# Designing an antibody Fv against a Rhodospirillales response regulator

The target is a response regulator from Rhodospirillales, possibly a single domain of it: MIDAPVKRVLVIDDDQGFRDFARDAALSQGWAVETAANGQGGCTAFTRFKPDVVVLDIVMPEMDGFEVLRWFAQSGAVAKFIVLTGYNPDYANAAEKLGGAMGLNQVQMLTKPVRLATLVAAIAG

The starting Fv, with its heavy chain (HC) and light chain (LC) each numbered sequentially: VH: EVQLQQSGAELARPGASVKLSCKASGYTFTKYDMQWVKQRPGQGLEWIGAIDPNTGVARYIQNFKGKATLTADKSSSTAYMQLSSLASEDSAVYYCARYAYYRGTHGMAYWGQGTSVTVSS VL: DIVMTQSPASLSMAIGEKVTIRCITSTDIEDFLNWYQQKPGEPPKLLISEATNRAPGVPSRFSSSGYGTDFVFTIENMLSEDVADYYCLQSYDLLETFGGGTKLEIK

This is the structural model for those sequences.
Amino acid sequence: MIDAPVKRVLVIDDDQGFRDFARDAALSQGWAVETAANGQGGCTAFTRFKPDVVVLDIVMPEMDGFEVLRWFAQSGAVAKFIVLTGYNPDYANAAEKLGGAMGLNQVQMLTKPVRLATLVAAIAG
Amino acid sequence: EVQLQQSGAELARPGASVKLSCKASGYTFTKYDMQWVKQRPGQGLEWIGAIDPNTGVARYIQNFKGKATLTADKSSSTAYMQLSSLASEDSAVYYCARYAYYRGTHGMAYWGQGTSVTVSS
Amino acid sequence: DIVMTQSPASLSMAIGEKVTIRCITSTDIEDFLNWYQQKPGEPPKLLISEATNRAPGVPSRFSSSGYGTDFVFTIENMLSEDVADYYCLQSYDLLETFGGGTKLEIK
């Protein structure tokens, strides 16, 4: 069953180390995965790849992660969003509130650094 | 097994329209875009556009806006491309194709056999 | 539209020689670059996706590298069955574009 239905995971993060970590995690679970280094690549991939879950780092030095989240909300995106933040809980609260106000239906916040098991559980849940 | 079966060759006069079909089987039709590609005799590949069969939303490269219209019928798992106002430059083989997303593959791995369209005066 | 400049347009190589084809993009496309092979009378066949990943069943003599704007496709040890047209494709943009193609022949 080469083309059997599997969970599709999109990872948007400007850090190649994290993209590789998340890709390996998703592949180890038998999920399909695509990664993007910036918001534009992420938006393009979302449209074509049609992910079930989006892992988004909102702290990207070249692009405001809130702008990416806004784009998803305005596009009517239907997916689970796992939003990664640094160590600032106020930033996480702001992102979650903004996502909810914009109509995203599933948003889960995680703080980096994230352990493999935690990331896998969030994507699976 | 994923299969894309395209409709037969078309012979048309200038100014006419033709509607090509691509019947999909072996997968969940609404989970993937359907891509369309043109190739004139002895020429390279041209990407035309794609349609999301779940929403019916299509996108087109600029040269094909107004020339090609993409639609999809969920009940029959069939994608369509209508070519309007046919001219000699529209004589080509037209392919439908679908992306694969397995084992690190991210590209058009499944192709129809192609439909030849000939526009003759 | 993202412009794809593929070179050379045609190439004649002897059996066993190394084939090199380049694709230069008008903007940074990260690794969203695919390579296709097309033999006469057949639809295109995906060889490589995301710049470096060989599709299942593609022989290891086919490889590719690159990131950003400059991509290279290589066939080590050319065989007669490698006679075909080759195309790069960018999928970074929702509006995808092919390179102009390279006709590979035996000489």
């Amino acid at each position: 069953m080469i083309d059997a239905p599997v969970k599709r995971v999109l990872v948007i993060d400007d850090d190649q180390g994290f993209r590789d970590f998340a890709r390996d995690a998703a592949l180890s679970q038998g999920w399909a995965v695509e990664t993007a280094a910036n918001g534009q690549g992420g938006c393009t991939a979302f449209t074509r790849f049609k992910p079930d879950v989006v892992v988004l780092d909102i702290v990207m030095p070249e692009m405001d992660g809130f702008e990416v989240l806004r784009w998803f909300a305005q596009s009517g995106a239907v997916a689970k969003f796992i939003v990664l933040t640094g160590y600032n809980p106020d930033y996480a609260n702001a992102a979650e509130k903004l996502g909810g106000a914009m109509g995203l239906n599933q948003v889960q916040m995680l703080t980096k650094p994230v352990r493999l098991a935690t990331l896998v559980a969030a994507i699976a849940g | 097994e994923v299969q894309l079966q395209q409709s037969g060759a078309e012979l048309a006069r200038p100014g006419a329209s033709v509607k090509l079909s691509c019947k999909a089987s072996g997968y969940t039709f609404t989970k993937y875009d359907m891509q369309w590609v043109k190739q004139r005799p002895g020429q390279g590949l041209e990407w035309i556009g794609a349609i999301d069969p779940n929403t019916g939303v299509a996108r087109y490269i600029q040269n094909f806006k107004g020339k090609a219209t993409l639609t999809a019928d969920k009940s029959s798992s069939t994608a369509y491309m209508q070519l309007s106002s046919l001219a000699s430059e529209d004589s080509a083989v037209y392919y439908c194709a679908r992306y694969a997303y397995y084992r690190g593959t991210h590209g058009m791995a499944y192709w129809g056999q192609g439909t030849s369209v000939t526009v003759s005066s | 539209d993202i412009v794809m400049t593929q070179s050379p347009a045609s190439l004649s190589m002897a059996i066993g020689e190394k084939v090199t084809i380049r694709c230069i993009t008008s903007t940074d496309i990260e690794d969203f670059l695919n390579w296709y092979q097309q033999k006469p009378g057949e639809p295109p066949k995906l060889l490589i996706s995301e710049a470096t990943n060989r599709a299942p069943g593609v022989p290891s003599r086919f490889s590719s590298s690159g990131y950003g704007t400059d991509f290279v496709f290589t066939i080590e040890n050319m065989l007669s069955e490698d006679v075909a047209d080759y195309y790069c494709l960018q999928s970074y943009d929702l509006l995808e574009t092919f390179g102009g193609g390279t006709k590979l022949e035996i000489k």

Every structure and binding outcome here comes from computation, not from experiment.

## Step 1: HC D33Y

What happens when HC Asp33, in CDR-H1, becomes tyrosine?

Predicted binding is far weaker, and the starting design remains the reference. Asp33 forms a salt bridge with target Lys50, which a bulky, neutral ring cannot reproduce. Losing that charge pair is a plausible cause, but the variant cannot be placed reliably on the target, so the contacts of Tyr33 are unknown.

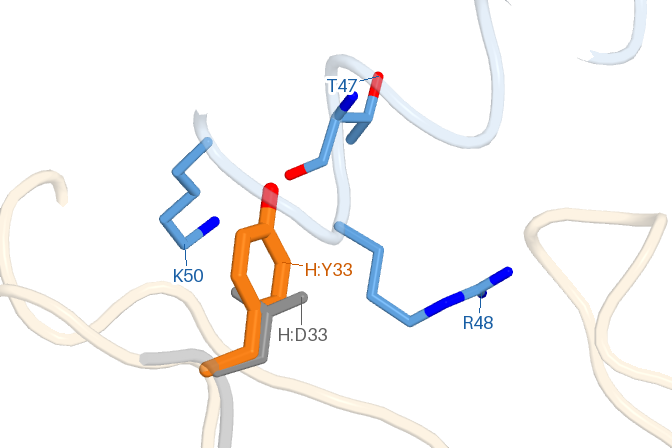
HC D33Y laid onto the earlier design's pose near target Thr47, Arg48 and Lys50, with the old side chain gray, the new one orange and target residues blue. The close-ups each come from a single predicted structure, whose polar contacts are dashed; the text counts only contacts that most of the models share.

## Step 2: HC K31R

Does it matter whether lysine or arginine sits at HC position 31, in the same loop?

The arginine variant is a better predicted binder and becomes the reference. Lys31 makes a salt bridge with target Asp52 and hydrogen-bonds through its backbone to target Arg8. Arg31 keeps both and adds a hydrogen bond to the backbone of target Lys50. Its broad guanidinium group offers more hydrogen-bond donors, which may outweigh the cost of bringing its positive charge near Arg8.

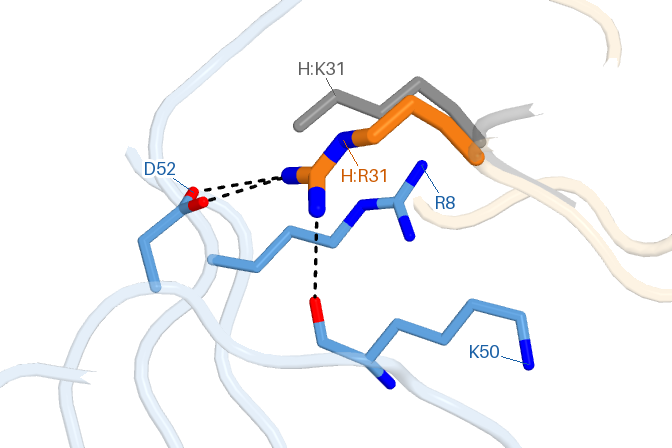
HC K31R beside target Arg8, Lys50 and Asp52.

## Step 3: HC D33E

How does the design fare with glutamate in place of HC Asp33?

The swap is predicted to impair binding and is dropped. Although the charge is the same, Glu33 gives up the salt bridge with target Lys50 and rests against target Arg48. HC Arg31 also loses its bond to the Lys50 backbone, while LC Glu30 and Phe32 gain contacts with target Ala37 and Gly41, respectively. Taken with the tyrosine result, this suggests that the site needs an acid with the short reach of aspartate.

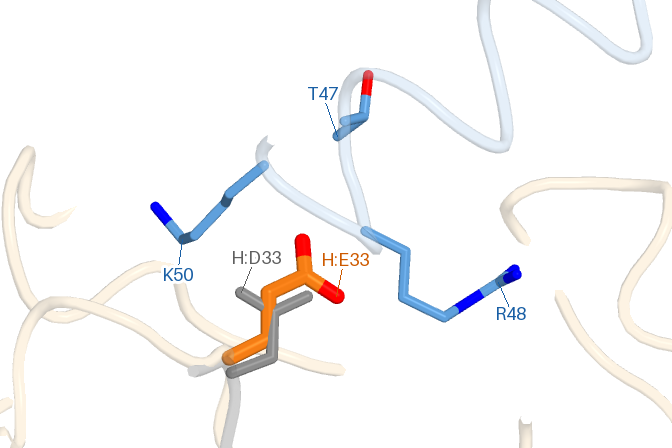
HC D33E with target Thr47, Arg48 and Lys50.

## Step 4: HC H106S

What comes of replacing HC His106, in CDR-H3, with serine?

Predicted binding is stronger, and this design, carrying HC K31R/H106S, is the new reference. His106 hydrogen-bonds to target Glu34 and the backbone of target Val33, and lies against Glu34 and target Phe49. Ser106 keeps only the hydrogen bond to Glu34.

Elsewhere, LC Glu30 gains contact with target Ala37, including a hydrogen bond to its backbone, and LC Phe32 meets target Gly41. The smaller side chain may let the Fv settle more comfortably against this strand of the target. Those LC contacts also appear in step 3, however, so they alone do not ensure a gain.

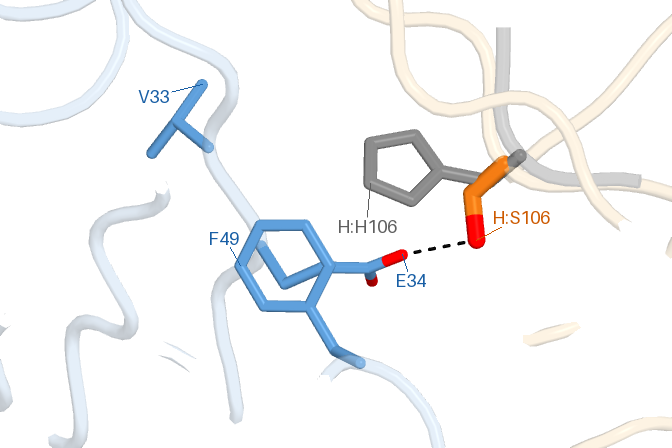
HC H106S next to target Val33, Glu34 and Phe49.

## Step 5: LC D93S

What is the effect of turning LC Asp93, in CDR-L3, into serine?

Predicted binding is essentially unchanged, so the reference stays. Both side chains only graze target Thr44 and Arg48. The aspartate has no salt bridge with that arginine to lose, which probably explains why its charge is dispensable.

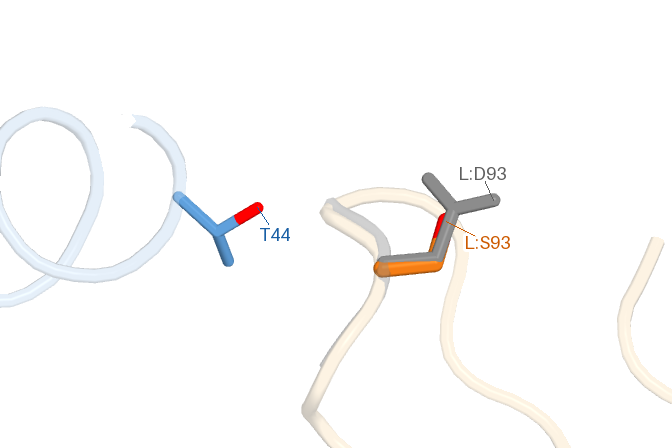
LC D93S near target Thr44.

## Step 6: LC L94I

And if the neighboring LC Leu94 becomes isoleucine?

The variant is predicted to bind about as tightly as the reference and is not kept. Ile94 lies against Thr44 and Thr47 on a target helix, just as Leu94 does. Threonine methyl groups offer a small nonpolar surface, and either branching pattern seems able to cover it.

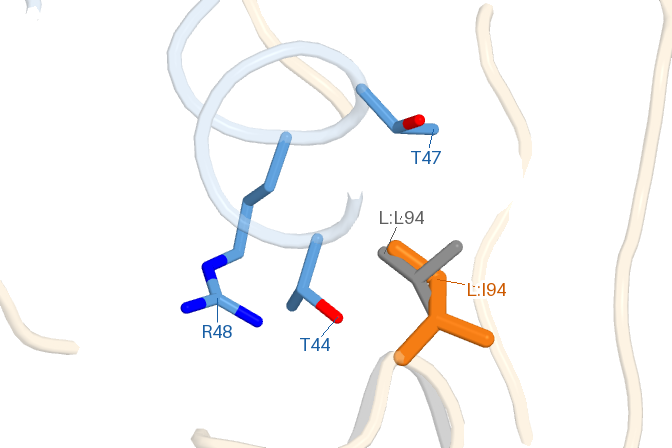
LC L94I with target Thr44, Thr47 and Arg48.

## Step 7: HC S106M

How does methionine compare with serine at HC position 106?

It makes a much poorer predicted binder, and Ser106 stays. Met106 trades the hydrogen bond to target Glu34 for nonpolar contact with Glu34 and target Phe49. LC Phe32 shifts from target Gly41 to Glu34, and LC Ser91 loses a hydrogen bond to target Arg48.

Histidine and methionine both reach Phe49, and both fare worse than serine. The likely lesson is that bulk here disturbs the seating of the LC, while a small hydroxyl satisfies Glu34 without crowding it.

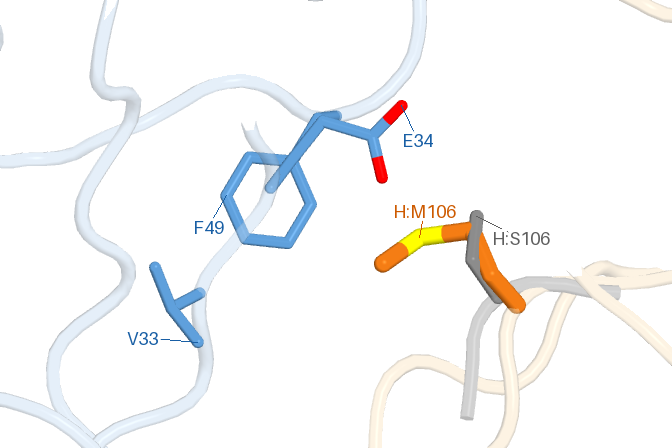
HC S106M beside target Val33, Glu34 and Phe49.

## Step 8: HC Y99L

What follows when HC Tyr99, in CDR-H3, is swapped for leucine?

Predicted binding is sharply reduced, and the swap is discarded. Leu99 still touches target Arg48, as Tyr99 does, but the surrounding interface rearranges. HC Tyr32 loses its hydrogen bond and packing with target Arg8. HC Tyr101 picks up contact with Arg8, HC Ser106 bonds to Arg48, LC Phe32 meets target Ala45, and HC Arg59 no longer sits near the like charge of Arg48.

These apparent gains do not compensate. An aromatic face can interact favorably with arginine in a way leucine cannot, and the ring may also help hold the nearby loops in place.

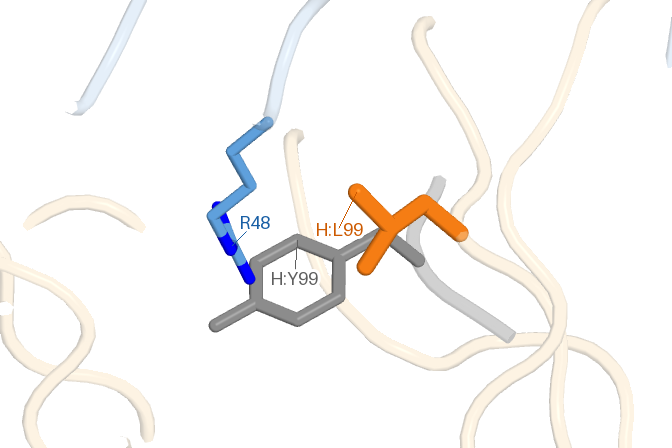
HC Y99L against target Arg48.

## Step 9: HC R31H

What does histidine do in place of HC Arg31?

It leaves predicted binding about the same, and Arg31 is retained. His31 keeps the backbone hydrogen bond to target Arg8 but loses the salt bridge with target Asp52. It also removes the like-charge encounter with Arg8, and HC Tyr32 gains a hydrogen bond to target Asp3, so losses and gains may cancel.

The bond to the target Lys50 backbone seen in step 2 is already absent from the current reference. Neither that bond nor the salt bridge appears essential, and the contacts do not fully explain arginine's earlier advantage over lysine.

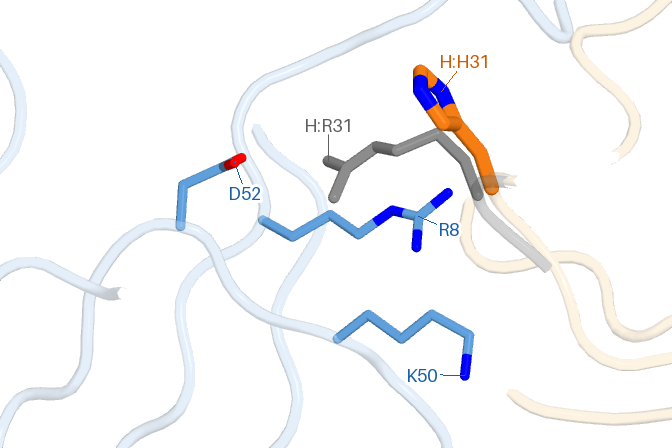
HC R31H near target Arg8, Lys50 and Asp52.

## Step 10: LC L94D

What if LC Leu94 becomes aspartate?

This variant is predicted to bind more weakly, so leucine remains. Asp94 merely brushes target Thr44 and no longer covers target Thr47. LC Ser91 loses a hydrogen bond to target Arg48, while LC Phe32 gains contact with target Ala36. Since isoleucine is tolerated here, the position probably needs nonpolar bulk that a short, charged side chain cannot supply.

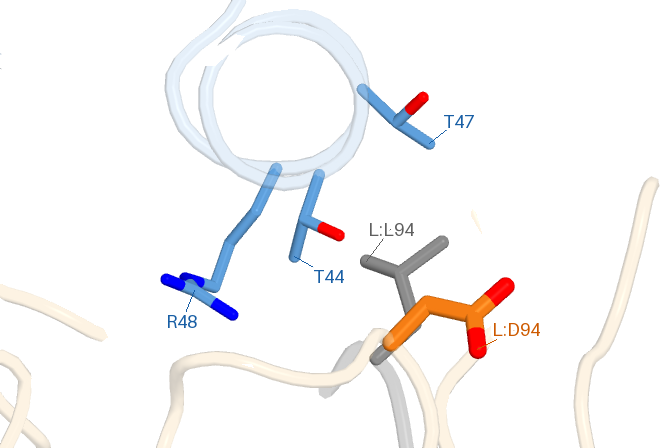
LC L94D with target Thr44, Thr47 and Arg48.

## Step 11: HC Y102H

How does the design respond to histidine at HC Tyr102, in CDR-H3?

There is no clear change in predicted binding, and the swap is not carried forward. Tyr102 rests on target Met1 and Asp3, whereas His102 only skims target Ile2. HC Tyr32 again gains a hydrogen bond to Asp3. That bond may offset the lost packing, or contact with the target's N-terminal tail may simply be worth little.

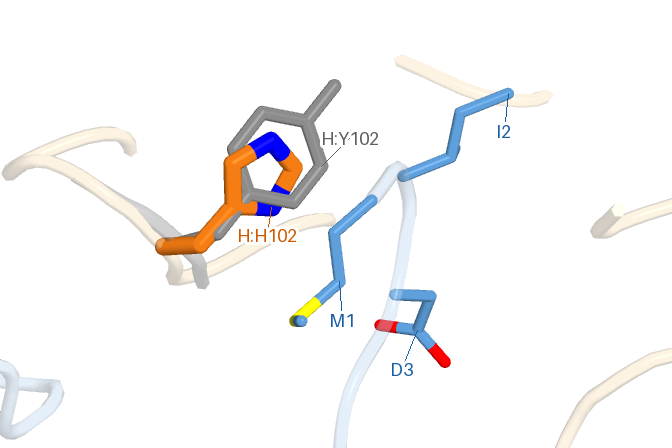
HC Y102H beside target Met1, Ile2 and Asp3.

## Step 12: HC R103W

Does tryptophan in place of HC Arg103, the next residue along, make a difference?

Predicted binding holds roughly steady, and the reference is unchanged. Arginine and tryptophan alike make only glancing contact with target Leu27, though HC Tyr101 gains contact with target Glu34. A large hydrophobic ring helps mainly when it can be buried, and this position seems too peripheral for that.

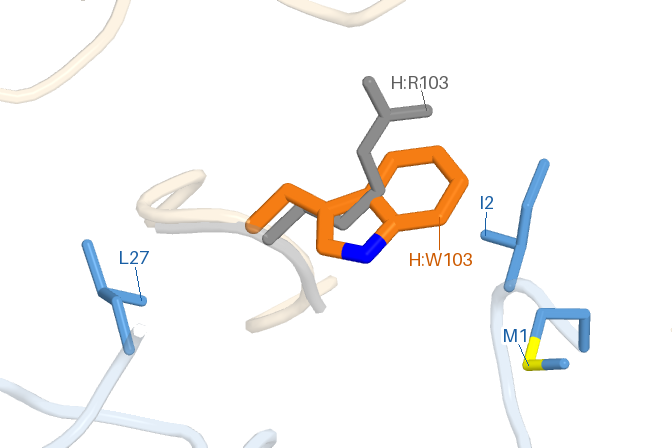
HC R103W with target Met1, Ile2 and Leu27.

## Step 13: LC Y92V

What is the result of changing LC Tyr92, in CDR-L3, to valine?

The variant is neither a better nor a poorer predicted binder, and Tyr92 stays. The tyrosine hydrogen-bonds to target Asn38, lies along target Gln40 and Gly41, and bonds through its backbone to target Thr44. Val92 keeps just a faint touch on Thr44. LC Glu30 also loses its contacts with target Ala37 and Asn38, while the backbone of LC Asp93 gains a hydrogen bond to target Arg48. The contacts do not readily explain why so much can be lost at so little cost.

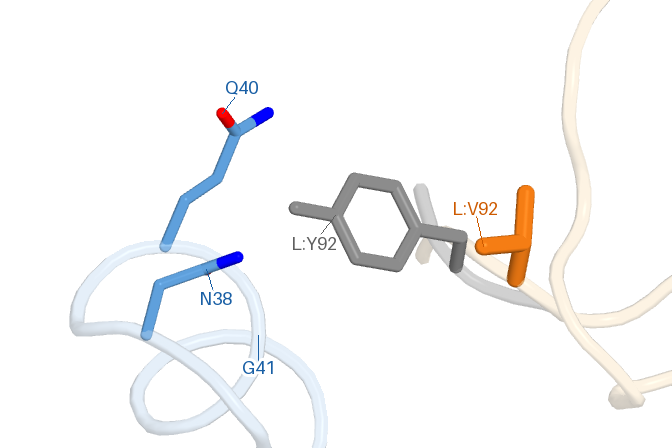
LC Y92V near target Asn38, Gln40 and Gly41.

## Step 14: HC Y32H

What happens with histidine in place of HC Tyr32, in CDR-H1?

Predicted binding is much the same, so the tyrosine is kept. Tyr32 both hydrogen-bonds to target Arg8 and lies against it. His32 preserves the bond without the packing, which suggests that a smaller polar ring is enough here.

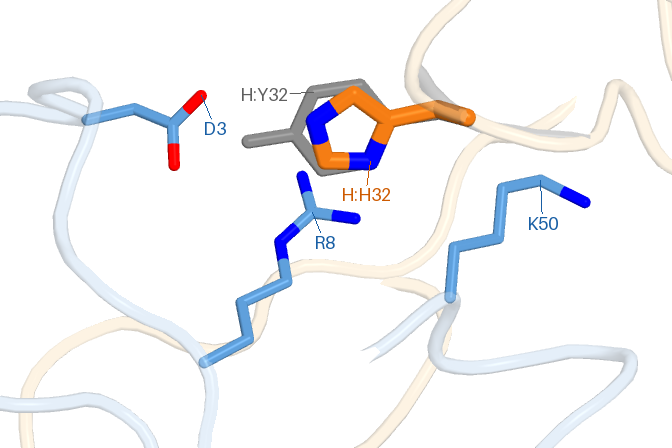
HC Y32H with target Asp3, Arg8 and Lys50.

## The resulting design

The best design carries HC K31R/H106S and an unchanged LC. It is predicted to bind far more tightly than the starting Fv, with a confidently modelled interface.

Its sequence is: VH: EVQLQQSGAELARPGASVKLSCKASGYTFTRYDMQWVKQRPGQGLEWIGAIDPNTGVARYIQNFKGKATLTADKSSSTAYMQLSSLASEDSAVYYCARYAYYRGTSGMAYWGQGTSVTVSS VL: DIVMTQSPASLSMAIGEKVTIRCITSTDIEDFLNWYQQKPGEPPKLLISEATNRAPGVPSRFSSSGYGTDFVFTIENMLSEDVADYYCLQSYDLLETFGGGTKLEIK

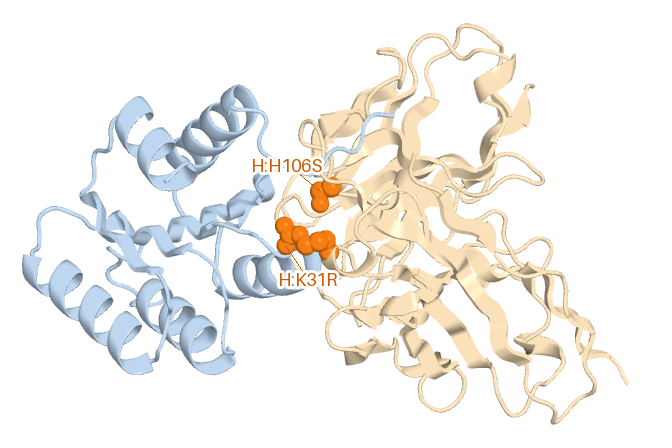
The whole final complex, with the target pale blue, the binder pale orange and the HC K31R/H106S side chains as orange spheres.

## What does this target want from a binder?

The predictions favor a close fit around target Arg48 and Lys50. For Lys50, that means a short acid at HC position 33, where both glutamate and tyrosine fall short. For Arg48, it means tyrosine over leucine at HC position 99. HC Asp52 also pairs with Lys50, and LC Glu96 with Arg48, though neither is tested by a swap.

Nearby, the predictions favor a small hydrogen-bonding side chain at HC position 106, facing target Glu34, and leucine or isoleucine at LC position 94, covering target Thr44 and Thr47. Beside target Arg8 and Asp52, HC position 31 prefers arginine to lysine, with histidine about equal to arginine. HC positions 32, 102 and 103 and LC positions 92 and 93 each accept the swap tried, with no predicted gain.

The changes to avoid, by these predictions, are lengthening or removing the acid at HC 33, giving up the ring at HC 99, adding bulk at HC 106, and placing an acid at LC 94.